Shaping a minibinder against a RES domain-containing protein

How does a small protein cover a greasy patch while satisfying the charges and backbone groups around it? That is the problem posed by this site on a RES domain-containing protein from Planctomycetia, where leucines and phenylalanines lie among polar neighbours. The structures and binding outcomes that follow are all computational estimates, and none has been measured.

The target sequence is: MSAGLPSIGQLKSRFTRLRQYATTFKETVFRSSTPKYANERDLSSGVGSKRQGGRWNPIGIRAVYASLTPEIALSETLAHFRYYGIPLQDAMPRTFVAMEANLQIVLDFREGVIRQRLQISLDRMLAIDWRKELLTGRVPMTQVIGQAAAESGLEGLVVPSAVTEGHNLLVFPENLIPGSRLLVMNADRLPD

Our 64-residue starting binder is: MKKKVTPVDDDLSSDDSPFFIAGESEDGDSVLAYHKKRKKYLEFDLETGKLVREYPEDEVEILE

Predicted structure:
Amino acid sequence: MSAGLPSIGQLKSRFTRLRQYATTFKETVFRSSTPKYANERDLSSGVGSKRQGGRWNPIGIRAVYASLTPEIALSETLAHFRYYGIPLQDAMPRTFVAMEANLQIVLDFREGVIRQRLQISLDRMLAIDWRKELLTGRVPMTQVIGQAAAESGLEGLVVPSAVTEGHNLLVFPENLIPGSRLLVMNADRLPD
Amino acid sequence: MKKKVTPVDDDLSSDDSPFFIAGESEDGDSVLAYHKKRKKYLEFDLETGKLVREYPEDEVEILE
């Protein structure tokens, strides 16, 4: 009976219990965007992902996607272009922005104990084409996880990249508490 | 022999960026990005999006 994937309710229960293992996260992370949107307000808002959804968030939830290295950020960007058939020249210019993430309530799936307590194969779920699932009316399990994390009050998740070795940081801006921040590292040089 | 790179139109965003796309390989199969802190060119396979090689600065030639 329980050989399949957990229900949304089971995931929420697991994330409520996992919240006790959340830690601070103080690392430089990286995002790619067009120059028009390469500013702190747009890079930290999660409005685009709220409107369109993303791998880890359903429509309606603000999530900011950042990569732990610029190499990962480029790999993610190239995978996006490949998925949509966008030639590199048509996608230029792209800017890569370093951001300071200073967060207090982050579940870090680089930790094996945390991965084990989730009781889900993240690698298998990341192999599924989440966009194709949505087009066929199904909810990708990664979106169920992200929703459960956001509703549990986590500020972020560190999760494996689906496209390369390494990890991304998801930030849920609506959950940030006083003292937590996601800022562009050259903030004094940002446009208004 | 240096790795030859055809530049892309990306210099509007590169001045303060820690990492920028420098161009495509001459055969068109990869993209090279420059990592300012590491002072290296990093080659990504365009079909997979994965990092496949790194080059010291002096082993890459930006074509005009």
């Amino acid at each position: 009976m329980s050989a399949g994937l957990p229900s949304i309710g089971q995931l929420k229960s697991r994330f409520t219990r996992l919240r006790q293992y959340a830690t601070t996260f103080k690392e430089t992370v990286f995002r790619s965007s067009t120059p028009k949107y390469a500013n702190e307000r747009d890079l930290s808002s999660g409005v685009g992902s709220k409107r369109q959804g993303g791998r880890w968030n359903p429509i309606g939830i603000r999530a900011v996607y950042a990569s732990l290295t610029p190499e990962i950020a480029l790999s993610e960007t190239l995978a996006h272009f490949r998925y949509y058939g966008i030639p590199l020249q048509d996608a230029m210019p792209r800017t890569f922005v370093a951001m300071e993430a200073n967060l207090q309530i982050v579940l870090d799936f680089r930790e094996g104990v945390i991965r084990q307590r989730l009781q889900i194969s993240l690698d298998r779920m990341l192999a599924i084409d989440w966009r194709k699932e949505l087009l066929t009316g199904r909810v990708p399990m990664t979106q169920v996880i992200g929703q459960a994390a956001a509703e549990s009050g986590l500020e972020g998740l560190v999760v494996p990249s689906a496209v390369t070795e390494g990890h991304n940081l998801l930030v849920f801006p609506e959950n940030l508490i006083p003292g937590s921040r996601l800022l562009v590292m050259n903030a004094d040089r940002l446009p208004d | 022999m240096k790795k030859k790179v055809t530049p892309v139109d990306d210099d509007l965003s590169s001045d303060d960026s820690p990492f920028f796309i420098a161009g495509e390989s001459e055969d068109g199969d990869s993209v090279l990005a420059y990592h300012k802190k590491r002072k290296k060119y990093l080659e990504f396979d365009l079909e997979t999006g994965k990092l496949v090689r790194e080059y010291p600065e002096d082993e890459v030639e930006i074509l005009e």

At each step we edit the reference, the best design so far. Edited positions always belong to the binder, and the residues they touch belong to the target.

We begin with S17Q/K50R. Loop residue S17 hydrogen-bonds to the backbone of target F96, while K50, on a strand, grazes S75, V163 and T164. The pair is predicted to boost binding and becomes the reference. Q17 only brushes T95 and F96, but R50 gains a hydrogen bond to the V163 backbone. Arginine's reach may explain the gain, though the edits are not separated.

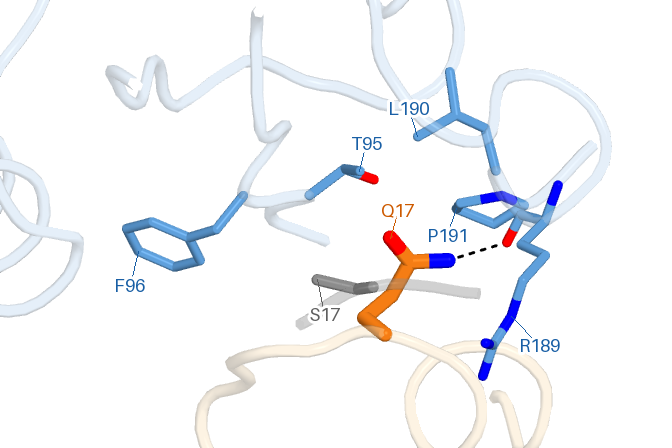
S17Q beside target T95, F96 and L190, with the old side chain gray, the new one orange and target residues blue. These views use one predicted model apiece and draw its polar contacts as dashes; the description keeps to bonds found in a majority of the models.

Next comes E47Q/R50W. Loop residue E47 hydrogen-bonds through its backbone to target R82, and R50 has its bond to V163. Computed binding goes down sharply. No reliable bound arrangement emerges, so we can only guess that a bulky indole is a poor substitute for flexible, charged arginine.

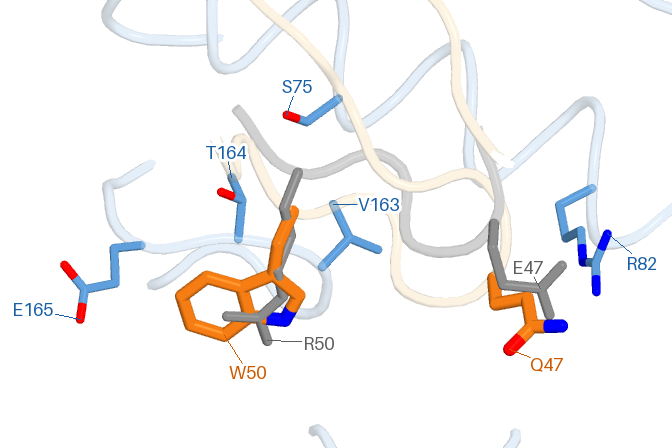
R50W and E47Q near target S75, R82, V163 and T164.

Now take F19I/G49S, both on strands. F19 rests against target P70, E71, L74 and F96, and G49 makes a backbone hydrogen bond to S75. This combination is predicted to be beneficial, and we carry it forward. I19 retains the nonpolar partners, while binder P18 settles against F30, F96 and V97. S49 keeps the S75 bond, packs against L78 and A79, and hydrogen-bonds to R82 and the A79 backbone. Either the added hydroxyl or the trimmer hydrophobe could be responsible.

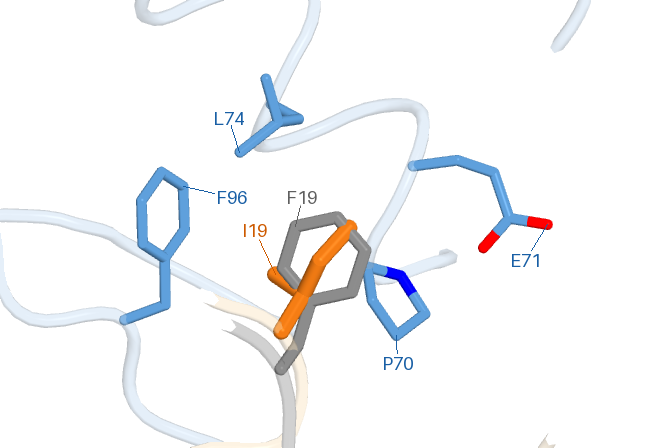
F19I among target P70, E71, L74 and F96.

In D15E/E47I, we change a loop aspartate that skims target A187 and the glutamate bonded to R82. The predicted effect is neutral, so the reference stays. E15 finds no lasting partner, and I47 preserves the R82 bond, as a backbone interaction reasonably might.

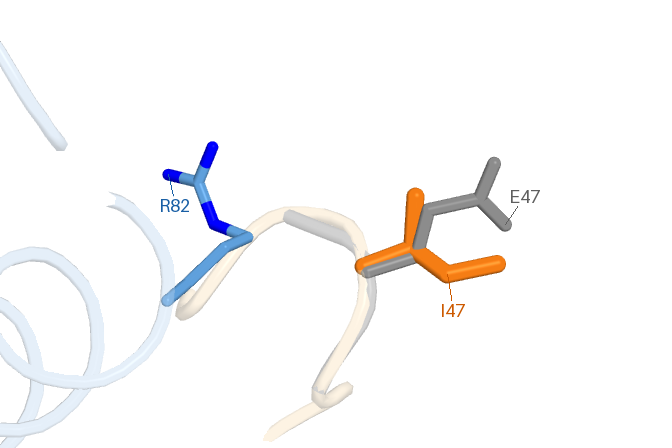
E47I next to target R82.

P18D/R38N alters two loop residues. P18 lies against target F30, P70, F96 and V97, and R38 forms a salt bridge with E71. These edits are predicted to diminish binding. D18 merely grazes F30 and A98, and N38 loses steady contact. A carboxylate probably suits this nonpolar patch badly, but the missing salt bridge could matter too.

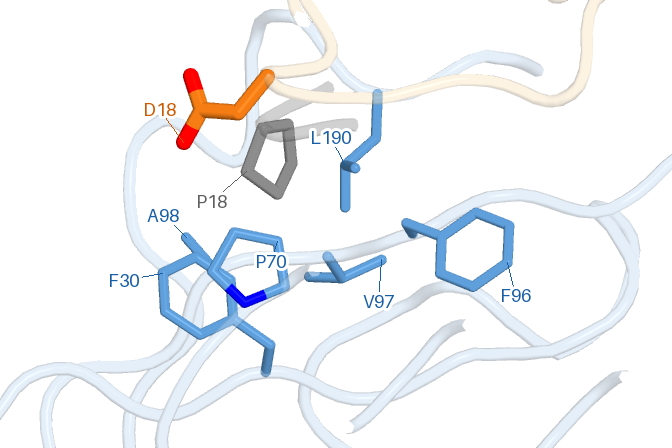
P18D with target F30, P70, F96 and V97.

Consider A33M/K37E. On its strand, A33 touches target L74, while loop residue K37 packs against P191 and D192 and hydrogen-bonds to their backbone. Computed binding falls steeply. M33 reaches P70, E71 and L74, E37 loses its hold, and binder Q17 and P18 both let go of F96. Methionine may be wedging the surfaces apart, or the reversed charge may be repelled by the target's acidic end.

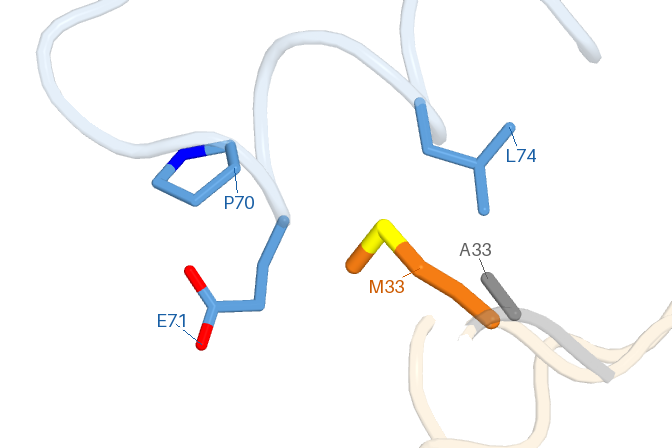
A33M facing target P70, E71 and L74.

With D11I/E24L, we replace a loop residue lacking any steady partner and a strand residue lying against target L88. Predicted binding holds level, and neither edit is kept. I11 remains unengaged and L24 still touches L88, so the extra hydrophobicity apparently finds nothing new to cover.

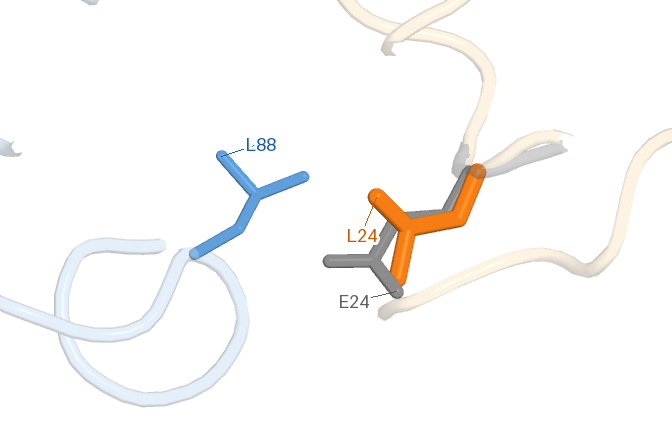
E24L alongside target L88.

The next step is E47S/R50F. In the present reference, E47 bonds to target R82 and R50 leans on T164. The pair is predicted to be deleterious. S47 is left brushing R82, and F50 only skims S75, V163 and T164. A rigid ring that cannot donate a hydrogen bond may fit this partly polar edge poorly.

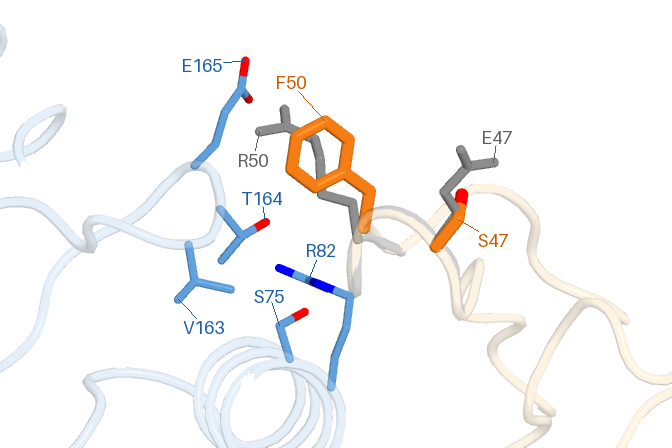
R50F and E47S shown with target S75, R82, V163 and T164.

E47Y/R50Y revisits those same contacts with target R82 and T164. It is predicted to diminish binding greatly. Y50 still packs against T164, but Y47 loses the R82 bond. Aromatics at binder position 50 are a recurring suspect, although each has arrived with an edit at 47.

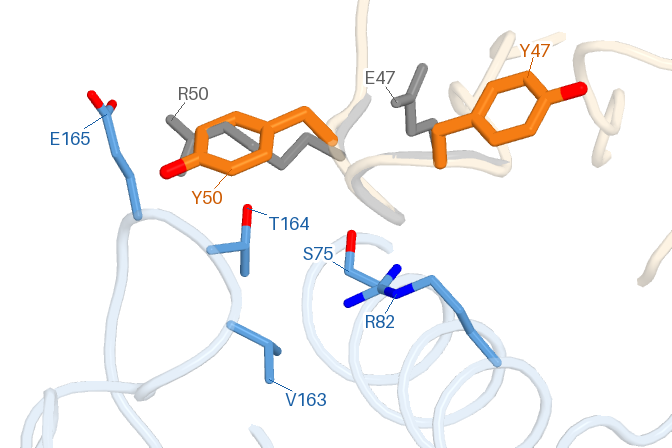
R50Y and E47Y with target S75, R82, V163 and T164 drawn.

Now D15E/K37E combines two edits we have met, at residues that graze target A187 and grip P191 and D192, respectively. Computed binding is essentially unchanged, and the reference stands. Neither glutamate makes a lasting contact, so K37's grip seems dispensable. By inference, A33M is the likelier cause of the earlier steep fall.

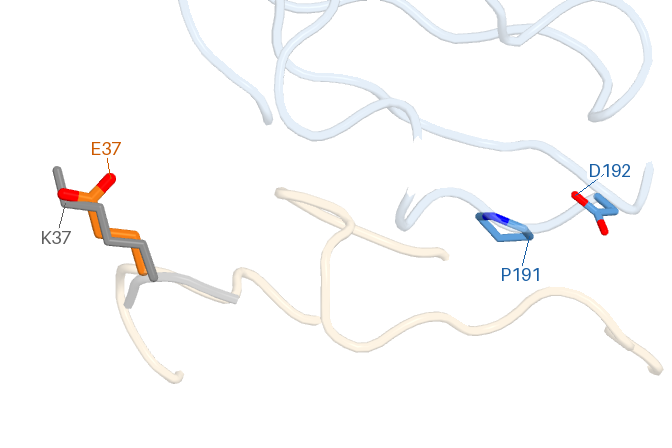
K37E near target P191 and D192.

D15G/R50K changes the light touch on target A187 and the packing against T164. This is predicted to be neutral and is set aside. G15 brushes R189, and K50 keeps the T164 contact. Either flexible, positive side chain appears acceptable, which cautions against crediting arginine alone for the first gain.

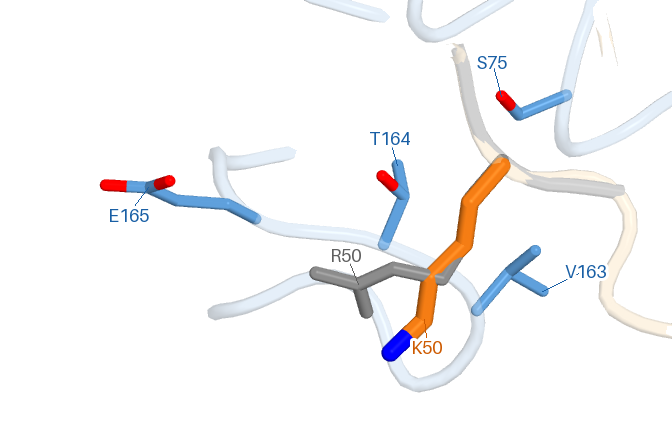
R50K beside target S75, V163 and T164.

In F20L/E47D, strand residue F20 starts with only a glancing contact to target F96, and E47 with its R82 bond. There is no appreciable change in predicted binding, so we keep the reference. L20 has no steady partner, while D47 preserves the bond. Position 47's tolerance of both aspartate and isoleucine points further toward the aromatics at 50 as the earlier problem.

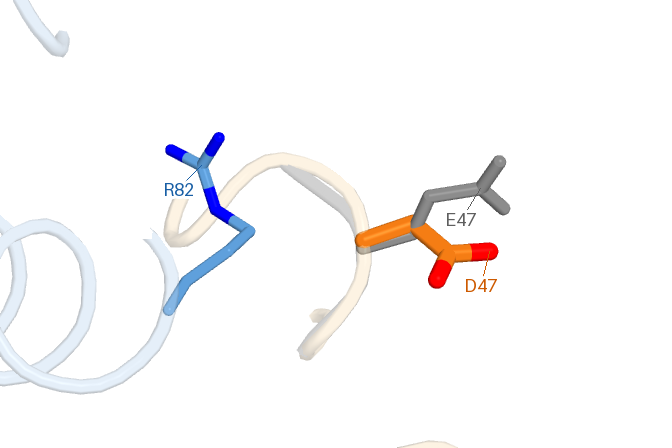
E47D by target R82.

We turn to D10Q/V31A. Loop residue D10 just reaches target P93, and strand residue V31 sits against L78. Computed binding goes up, giving us a new reference. Q10 brushes M92 and P93, and A31 still meets L78. Meanwhile, binder D11 packs against P35 and hydrogen-bonds to T95, and binder L42 regains E71. The benefit may be indirect, through a better-seated loop.

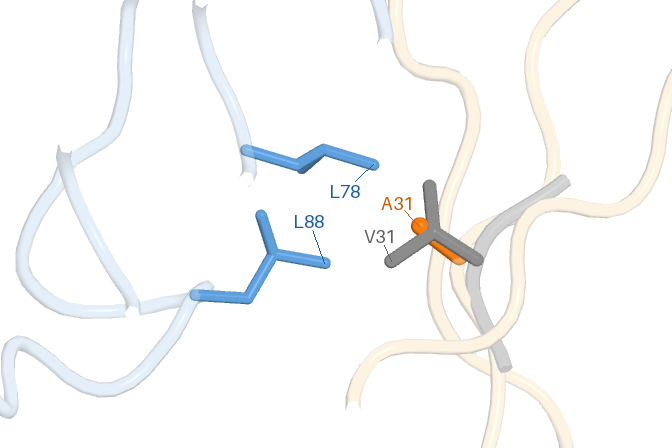
V31A with target L78 and L88.

S14A/F20Y edits a loop serine with no steady partner and the phenylalanine skimming target F96. The prediction is neutral, and we keep neither. A14 stays unengaged and Y20 skims F96 as before, suggesting that both positions are peripheral.

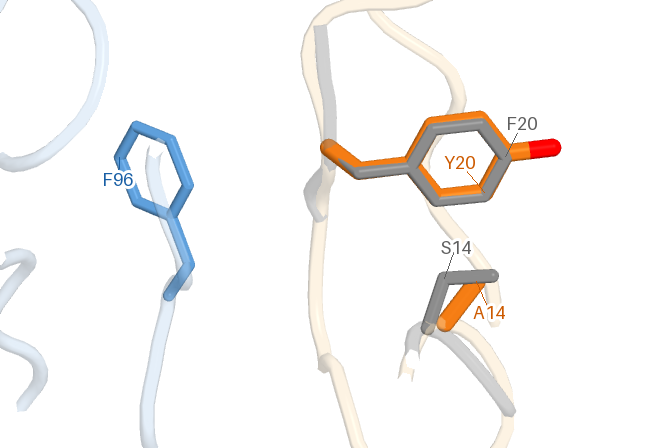
F20Y and S14A, with target F96.

A31V/T48Q restores valine where alanine meets target L78 and changes a loop threonine grazing R82 and V163. Computed binding stays about the same, as does our reference. Both new residues keep those contacts. Since valine returns without evident cost, D10Q looks the likelier source of the preceding gain, although T48Q clouds the comparison.

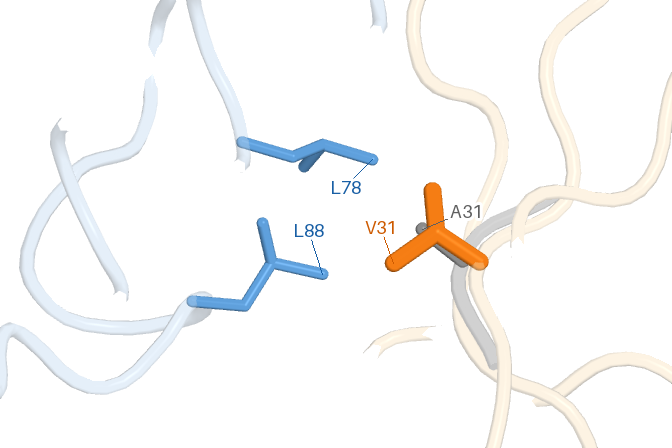
A31V near target L78 and L88.

Then comes P18L/L46E. P18 now nestles against target F30, F96, V97 and L190, and loop residue L46 against L78. The pair is predicted to be strongly deleterious. The model offers no trustworthy placement of the binder. Losing proline's compact, rigid ring could disturb the loop, and a charge beside L78 could be costly, but we cannot divide the blame.

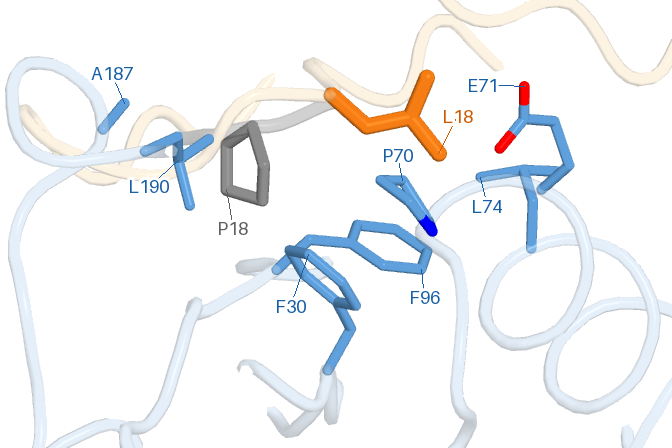
P18L laid onto the earlier design's pose, with target F30, P70, F96 and L190.

For D9N/E24T, the old residues touch lightly, D9 at target Q89, M92 and P93, and E24 at L88. Predicted binding is much as before, so the reference is retained. The replacements graze the same partners, and neither negative charge seems important.

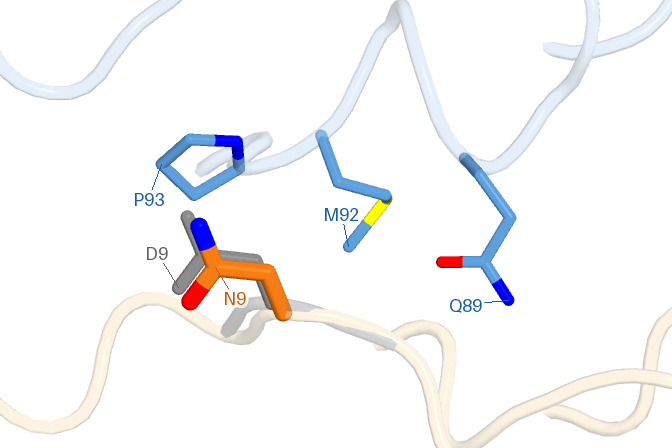
D9N close to target Q89, M92 and P93.

D9T/F44S changes that same lightly touching aspartate and a strand phenylalanine packed against target E71, L74 and L78. The effect is predicted to be neutral, and the edits are not adopted. S44 only brushes the leucines, while T9 packs against P93 and binder P7 gains a backbone hydrogen bond to Q89. These gains might offset the lost ring, but the contacts do not settle it.

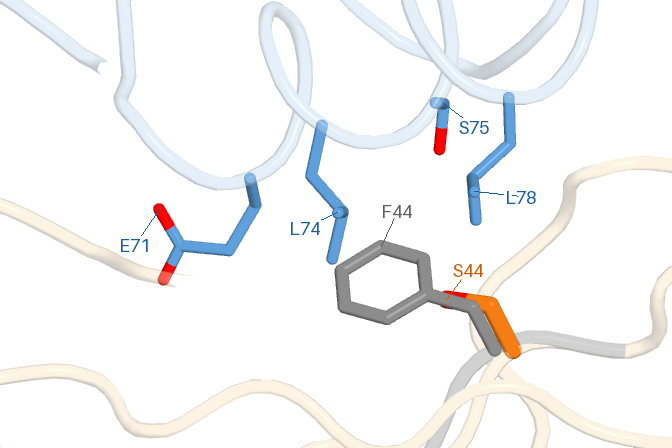
F44S opposite target E71, L74, S75 and L78.

The best design overall carries D10Q/S17Q/F19I/V31A/G49S/K50R. It has a confidently modelled interface and is predicted to bind far better than the start.

Its sequence is: MKKKVTPVDQDLSSDDQPIFIAGESEDGDSALAYHKKRKKYLEFDLETSRLVREYPEDEVEILE

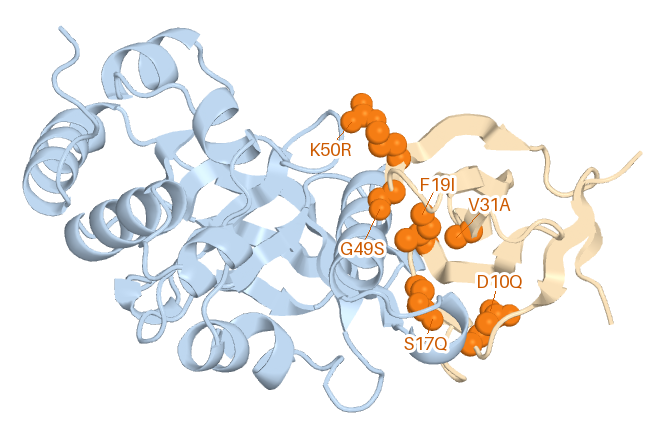
The final complex, with the target pale blue, the binder pale orange and side chains that differ from the start as orange spheres.

So what does this target want? The predictions favor compact nonpolar side chains over its hydrophobic surface: binder P18 against target F30, F96 and V97, I19 and I21 across L74 and F96, and a small A33 at L74. Binder position 31, with alanine or valine, covers target L78 together with L46. F44 packs there too, though it may be replaceable.

Around that core, the favored design uses polar partners. Binder S49 bonds to target S75, A79 and R82, Q17 to the F96 backbone, and D11 to T95, perhaps helped by a neutral Q10. Binder R38 pairs with target E71, and arginine or lysine at 50 lies against T164. Position 47 bonds to R82 through its backbone and accepts several side chains, while K37's contacts appear optional.

The predictions argue against bulk at binder position 33 and aromatics at 50. More tentatively, since these edits all come in pairs, they discourage replacing P18, removing the R38 salt bridge or placing a charge at 46.